Q: What is the target, and where does the binder sit?

A: It is an Hpt domain-containing protein from Sinomicrobium. A 64-residue minibinder lays its first and third helices across a mostly helical site, a hydrophobic patch bordered by polar and charged side chains.

Q: The target sequence is: MPYSLEKLEELSDGDRDFITSVVSVFVEETPADMKELEQAVQTGDFDAIYRHAHKIKPNVDLLGMEETTSLIRVLETKAKEHTDISGIKGMYAEVKEQIREVITELKTDFAL

The starting binder, our first template, is: MTKKEQNFDTIIKLLSKQAKAYDLDKPLAILEEMAKDLSKTDLSVMFDVASAFYNGVQAKKAAQ

Here is the predicted structure of the unmutated complex.
């Protein structure tokens, strides 16, 4: 599955209101966060790339998106070191597609 | 309250319960401040706080 509720279930002891609230916030707000990251990547603004990647990282981690989390961590580190904009662009493209797929599935699974 | 504020209220209540259960005074104080004005809460900050609590709770469970 492209996401996992395991962390949310452990944190909340299966509280459905908590899980639904986290999912709702992710689906509604993450696209705007991704647009900000995209603009920073297009501009090559390493400091902005770092800030927006750092902001998105806990979101994808909490939903058990292990590959996406690993990509964001590497992208964040490269941005902090002001290096490898070409690699950042490639990783960003993968992150964008993975998040798009998860949002589509969350909308279906939670009837959003 | 807006739907966004309702979601934040729900998240904050559970995280505050967890902060209390694990004796996390500083996180609890932060959550209490956020609860005073949900309209000014940043969604990315809320997720960052939730993830940090998950990791902190898992670390304490692993130490048992």
């Amino acid at each position: 599955m492209p996401y996992s509720l395991e962390k949310l279930e452990e944190l909340s002891d299966g509280d459905r209101d908590f899980i639904t609230s986290v999912v709702s916030v992710f689906v509604e707000e993450t696209p705007a966060d991704m647009k900000e990251l995209e603009q920073a990547v297009q501009t090559g603004d390493f400091d902005a790339i770092y800030r927006h990647a750092h902001k998105i990282k806990p979101n994808v981690d909490l939903l058990g998106m292990e590959e996406t989390t690993s990509l964001i961590r590497v992208l964040e580190t490269k941005a902090k070191e002001h290096t490898d904009i070409s690699g950042i662009k490639g990783m960003y493209a993968e992150v964008k597609e993975q998040i798009r797929e998860v949002i589509t599935e969350l909308k279906t699974d939670f009837a959003l | 309250m807006t739907k966004k504020e309702q979601n934040f209220d729900t998240i904050i209540k559970l995280l505050s319960k967890q902060a209390k259960a694990y004796d996390l005074d500083k996180p609890l104080a932060i959550l209490e401040e956020m609860a005073k004005d949900l309209s000014k809460t940043d969604l990315s900050v809320m997720f960052d706080v939730a993830s940090a609590f998950y990791n902190g709770v898992q670390a304490k469970k692993a130490a048992q």

What kind of evidence is there?

A: Nothing comes from an assay; all structures and effects on binding are computed predictions.

Q: Do Leu43Gly and Phe47Leu together make a better binder?

A: Yes, a far better one in prediction, and it becomes the template. In helix 3, Gly43 largely gives up leucine's contacts with target Val25 and Glu29, while Leu47 keeps phenylalanine's with target Val22, Val25, Phe26 and Asn59. Less bulk may help the helix settle, but this candidate cannot separate the substitutions.

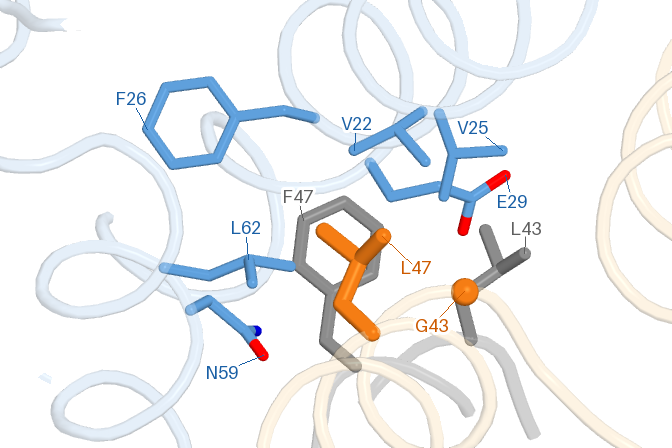
Leu43Gly and Phe47Leu near target Val22, Val25, Phe26 and Glu29, with old side chains gray, new ones orange and target residues blue. Only one of the repeated predictions is pictured each time, with dashes for its possible hydrogen bonds; some don't hold up in repeat predictions, and the text doesn't count them.

Q: What is the net effect of Leu47Tyr?

A: A predicted loss in binding. Tyrosine adds contacts with target Pro58 and Leu62 and a hydrogen bond to the target's Val22 backbone, but binder Asp48 and Tyr54 each lose a contact. The ring may be too large to fit comfortably.

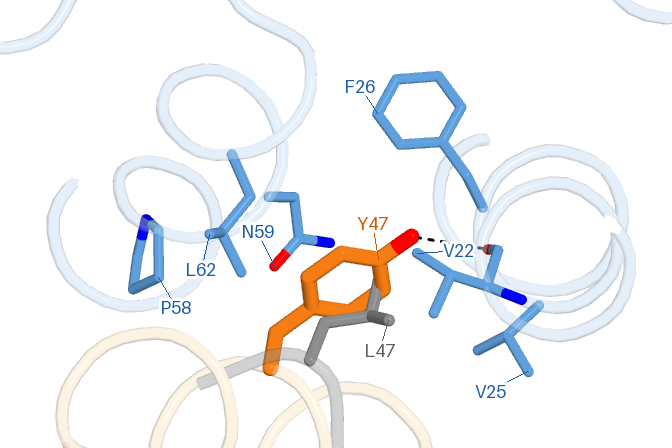
Leu47Tyr among target Val22, Phe26, Pro58 and Leu62.

Q: Does Phe53Val weaken the hold on the target?

A: No, the predicted hold is far firmer, and this becomes the template. Either side chain only grazes target Leu11 from helix 3, so the benefit seems indirect. Binder Leu14 now reaches that leucine, and binder Ser44 hydrogen-bonds to target Asp33.

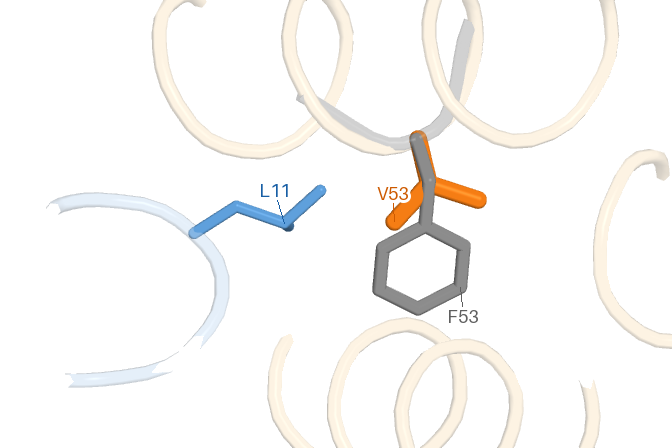
Phe53Val beside target Leu11.

Q: Would Asn7Ser with Ile11Phe bind better or worse?

A: Far worse, by prediction. In helix 1, Ser7 keeps the hydrogen bond to target Ser21, but binder positions 7, 10 and 11 all stop packing against it. Binder Lys4 also loses its salt bridge to target Glu29. The bulky phenylalanine may displace the helix, though either substitution could contribute.

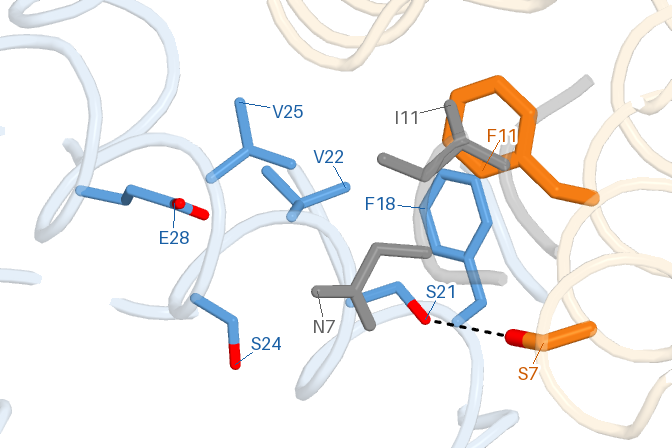
Asn7Ser and Ile11Phe near target Phe18, Ser21 and Val22.

Q: Is Ser44His worth keeping?

A: Not especially; predicted binding barely changes. Early in helix 3, histidine still touches target Lys55 but lacks serine's hydrogen bond to target Asp33, suggesting that bond is dispensable.

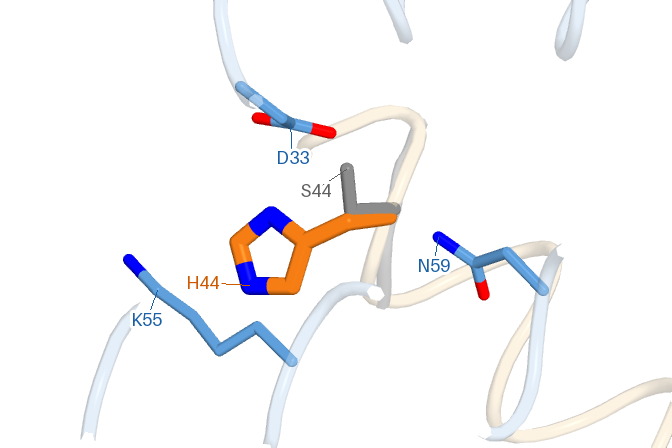
Ser44His near target Asp33 and Lys55.

Q: Does Leu14Gln improve the binder?

A: No, it is predicted to bind about equally. This helix 1 position trades packing on target Leu11 and Asp15 for hydrogen bonds to the backbone of target Leu11 and Ser12, which may compensate.

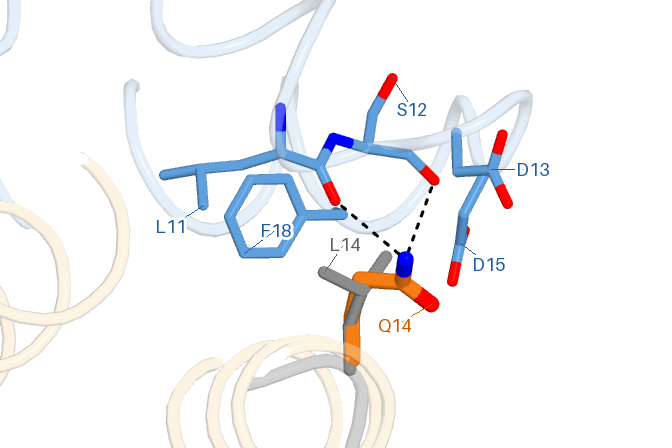
Leu14Gln beside target Leu11, Ser12, Asp15 and Phe18.

Q: What does Leu15Phe do overall?

A: It brings a large predicted loss in binding. The ring meets target Leu11 and Phe18 as leucine does, but binder Thr10, Leu47 and Tyr54 each lose a contact. Extra bulk on helix 1 may wedge the surfaces apart.

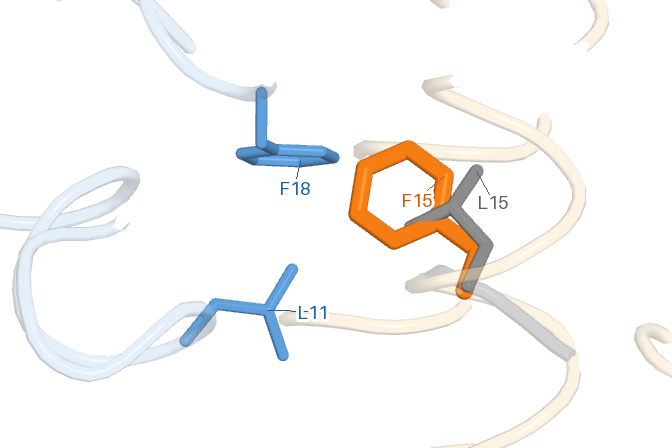
Leu15Phe against target Leu11 and Phe18.

Q: Do Ser16Ile and Val45Asp loosen the hold?

A: No, the modelled hold is about the same. Position 16 makes no lasting target contact either way, and position 45 goes from none to brushing target Lys55. Both appear peripheral.

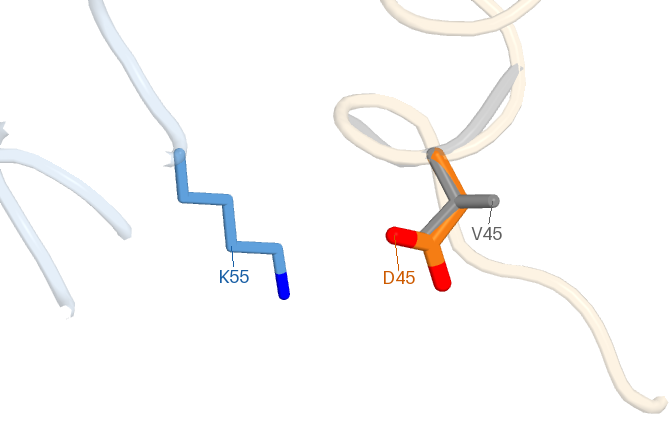
Val45Asp near target Lys55.

Q: How does Asn7Tyr with Leu47Tyr compare with the template?

A: It is expected to bind worse. Tyr7 spreads onto target Ser24 and Val25 but drops the hydrogen bond to target Ser21. Tyr47 bonds to the backbone of target Val22 and Phe26, while binder Asp42 loses its salt bridge to target Lys55. Leu47Tyr is unfavorable alone, so Tyr7's share is unclear.

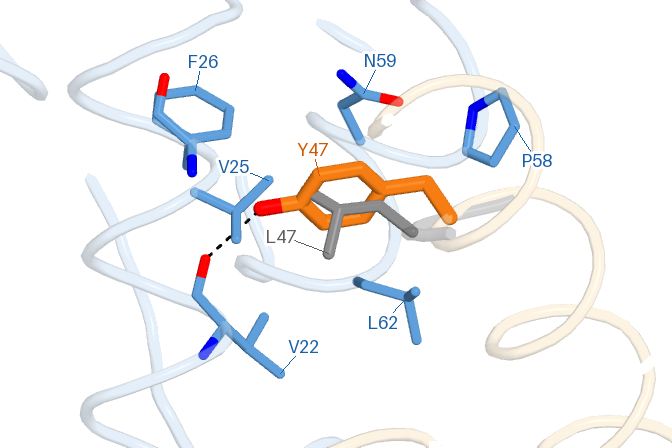
Leu47Tyr near target Val22, Phe26 and Pro58.

Q: Are Met46Leu and Asp48Gly worth adopting?

A: Yes, predicted binding improves, and both enter the template. In helix 3, neither residue at 46 steadily touches the target, while position 48 exchanges contact with target Pro58 for a backbone hydrogen bond to target Asn59. Binder Ile11 also reaches target Val25. Glycine may allow a closer approach, but the credit belongs to the pair.

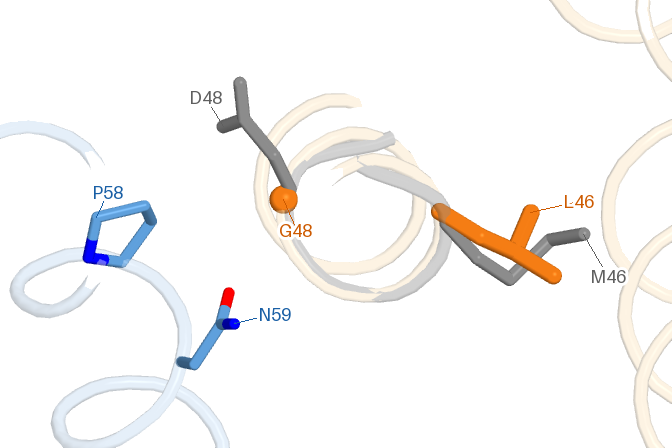
Met46Leu and Asp48Gly with target Pro58 and Asn59.

Q: Do Leu14Tyr and Leu47Ala make a better binder?

A: No, a worse one, as modelled. Tyr14 hydrogen-bonds to target Asp15 but leaves target Leu11 and Ser12. Ala47 touches target Pro58 and Asn59, giving up target Val22, Val25 and Phe26. Lost hydrophobic packing at either position could explain it.

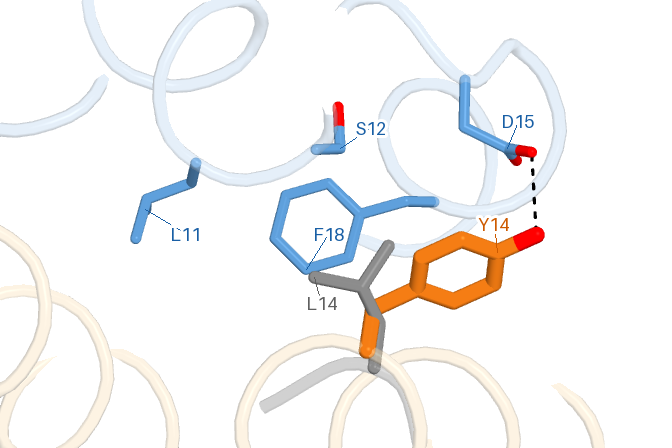
Leu14Tyr near target Leu11, Ser12, Asp15 and Phe18.

Q: What is the net result of Ser44Asn with Leu47Gln?

A: A loss in computed binding. Asn44 keeps the hydrogen bond to target Asp33, but the backbone bond to target Asn59 goes. Gln47 loses target Val22 and puts a polar amide against hydrophobic side chains, plausibly a poor match.

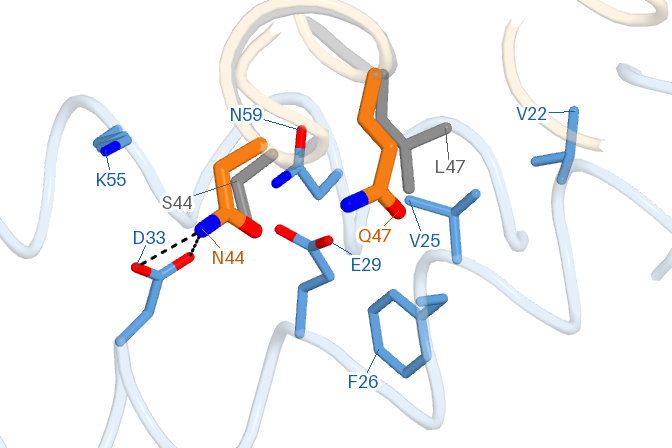
Ser44Asn and Leu47Gln near target Val22, Phe26, Asp33 and Asn59.

Q: Do Ala50Gln and Tyr54Val reduce the hold?

A: Yes, the predicted hold weakens. On helix 3, Gln50 rests against target Phe18 and Leu62, where alanine makes little contact. Val54 keeps target Leu11 but loses tyrosine's reach to target Lys7 and Glu10. Either a crowded amide or the missing ring might be responsible.

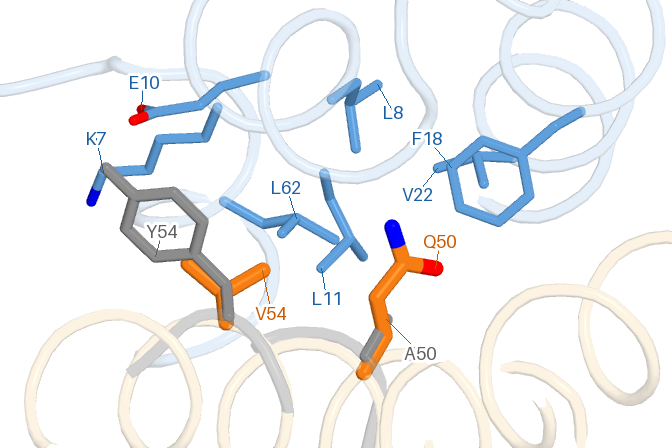
Ala50Gln and Tyr54Val near target Lys7, Glu10, Leu11, Phe18 and Leu62.

Q: Would Val45Leu bind better or worse?

A: Neither; the prediction is about level. Leucine lies against target Lys55, which valine only skims, but this edge contact seems to add little.

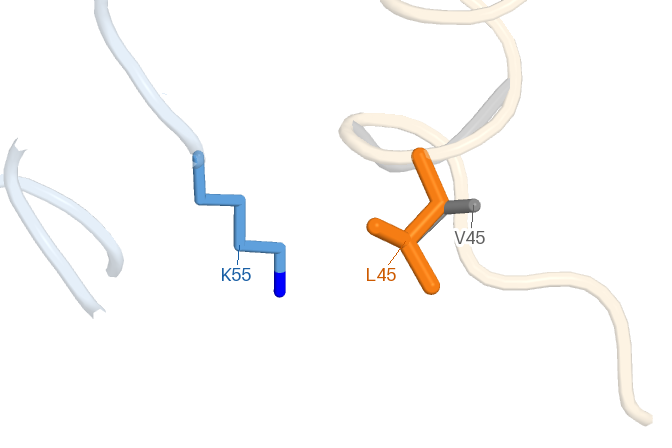
Val45Leu beside target Lys55.

Q: Is the candidate with Thr10Ile and Ile11Met worth keeping?

A: Not particularly; expected binding hardly moves. Ile10 still meets target Asp17 and Ser21, and Met11 still covers target Phe18, Ser21, Val22 and Val25. Flexible methionine can probably adapt to isoleucine's space.

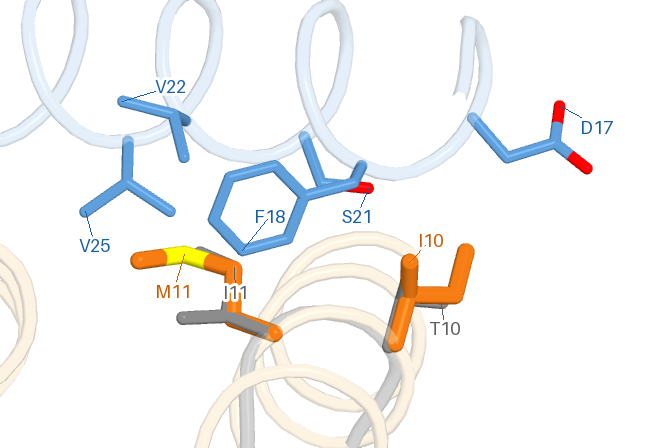
Thr10Ile and Ile11Met against target Asp17, Phe18, Ser21, Val22 and Val25.

Q: Do Ser51Ala and Val53Glu improve binding?

A: No, they make no clear predicted difference. Ala51 keeps target Pro58 and adds target Leu62, while Glu53, like valine, scarcely reaches target Leu11. Binder Lys61 gains a salt bridge to target Glu10, perhaps offset by binder Leu14 and Gln18 losing their packing on target Leu11.

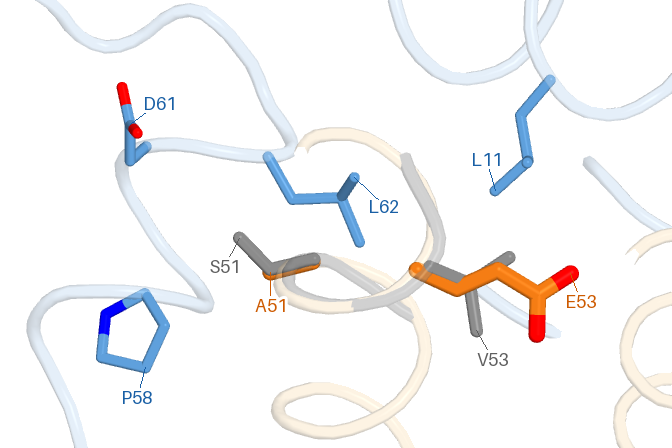
Ser51Ala and Val53Glu near target Leu11, Pro58 and Leu62.

Q: What do Pro27Leu and Gln58Met do on balance?

A: They have no net effect on modelled binding. Position 27, in helix 2, stays out of the interface. Met58 replaces glutamine's hydrogen bond to target Glu10 with packing, apparently an even trade.

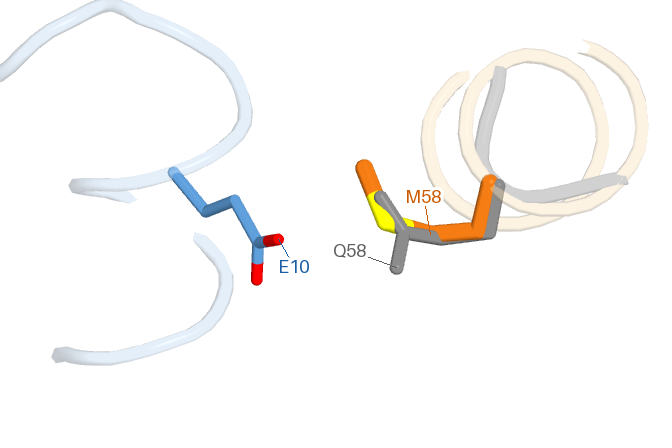
Gln58Met beside target Glu10.

Q: Does going back with Leu47Phe weaken the hold?

A: Yes, the predicted hold is reduced. Phenylalanine meets the same target residues, but binder Ile11 loses target Val25, binder Leu14 loses target Leu11, and binder Ser44 loses its backbone bond to target Asn59. As with tyrosine, a ring here seems to disturb the wider fit.

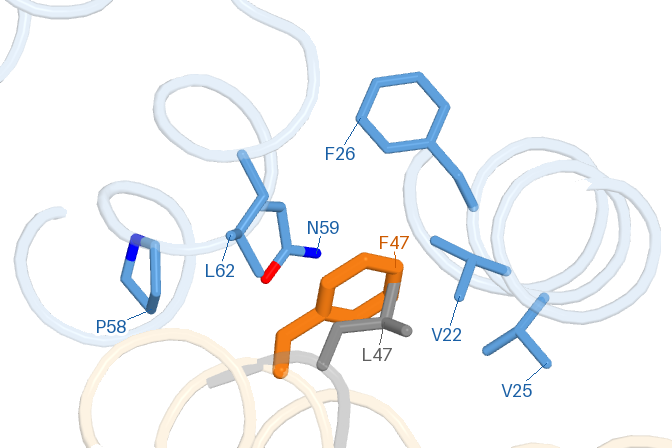
Leu47Phe among target Val22, Val25, Phe26 and Asn59.

Q: Would Lys4Tyr with Ile11Phe bind better or worse than the template?

A: Far worse, according to the prediction. Tyr4 turns the salt bridge with target Glu29 into a hydrogen bond. Phe11 retains isoleucine's partners, yet binder Thr10 and Leu14 each lose a contact. Both candidates carrying Phe11 fall steeply, which suggests crowding, although neither isolates it.

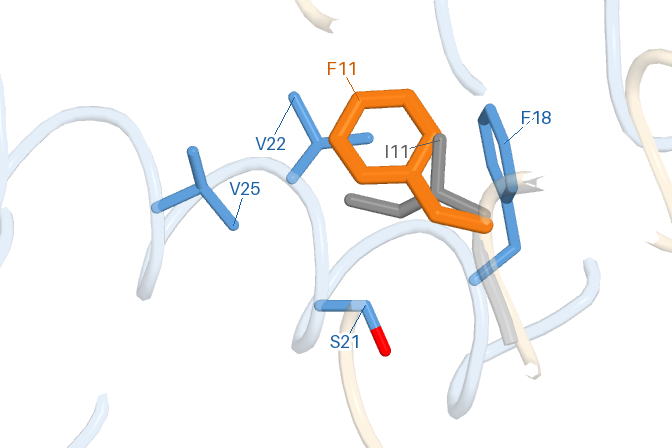
Ile11Phe against target Phe18, Ser21, Val22 and Val25.

Q: Which candidate is best overall?

A: The one carrying Leu43Gly, Met46Leu, Phe47Leu, Asp48Gly and Phe53Val. It is predicted to bind far better than the start, with a confidently modelled interface.

Its sequence is: MTKKEQNFDTIIKLLSKQAKAYDLDKPLAILEEMAKDLSKTDGSVLLGVASAVYNGVQAKKAAQ

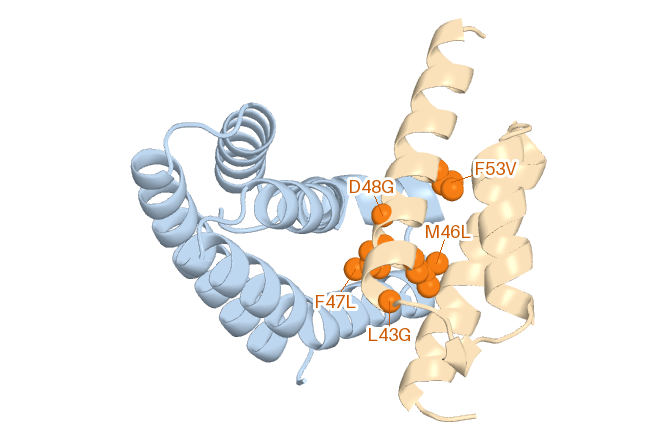
The final complex, with the target pale blue, the binder pale orange and side chains that differ from the start as orange spheres.

Q: So what does this target want from a binder?

A: The predictions favor medium-sized aliphatic side chains on its hydrophobic patch: binder Ile11, Leu15 and Leu47 against target Leu11, Phe18, Val22, Val25 and Phe26. Methionine appears acceptable at binder position 11, and glutamine can stand in for Leu14. Around that core, the best design pairs binder Lys4 with target Glu29, binder Asn7 with target Ser21 and binder Asp42 with target Lys55, and lays binder Tyr54 across target Lys7, Glu10 and Leu11, though none of these is varied alone.

They also favor a slimmer helix 3, with valine over phenylalanine at 53 and glycines at 43 and 48, each glycine supported only as part of a pair. They disfavor aromatic rings at 15 and 47, probably also at 11, and possibly a tiny or polar residue at 47. A close fit across both helices appears to matter more than extra contacts from one large side chain.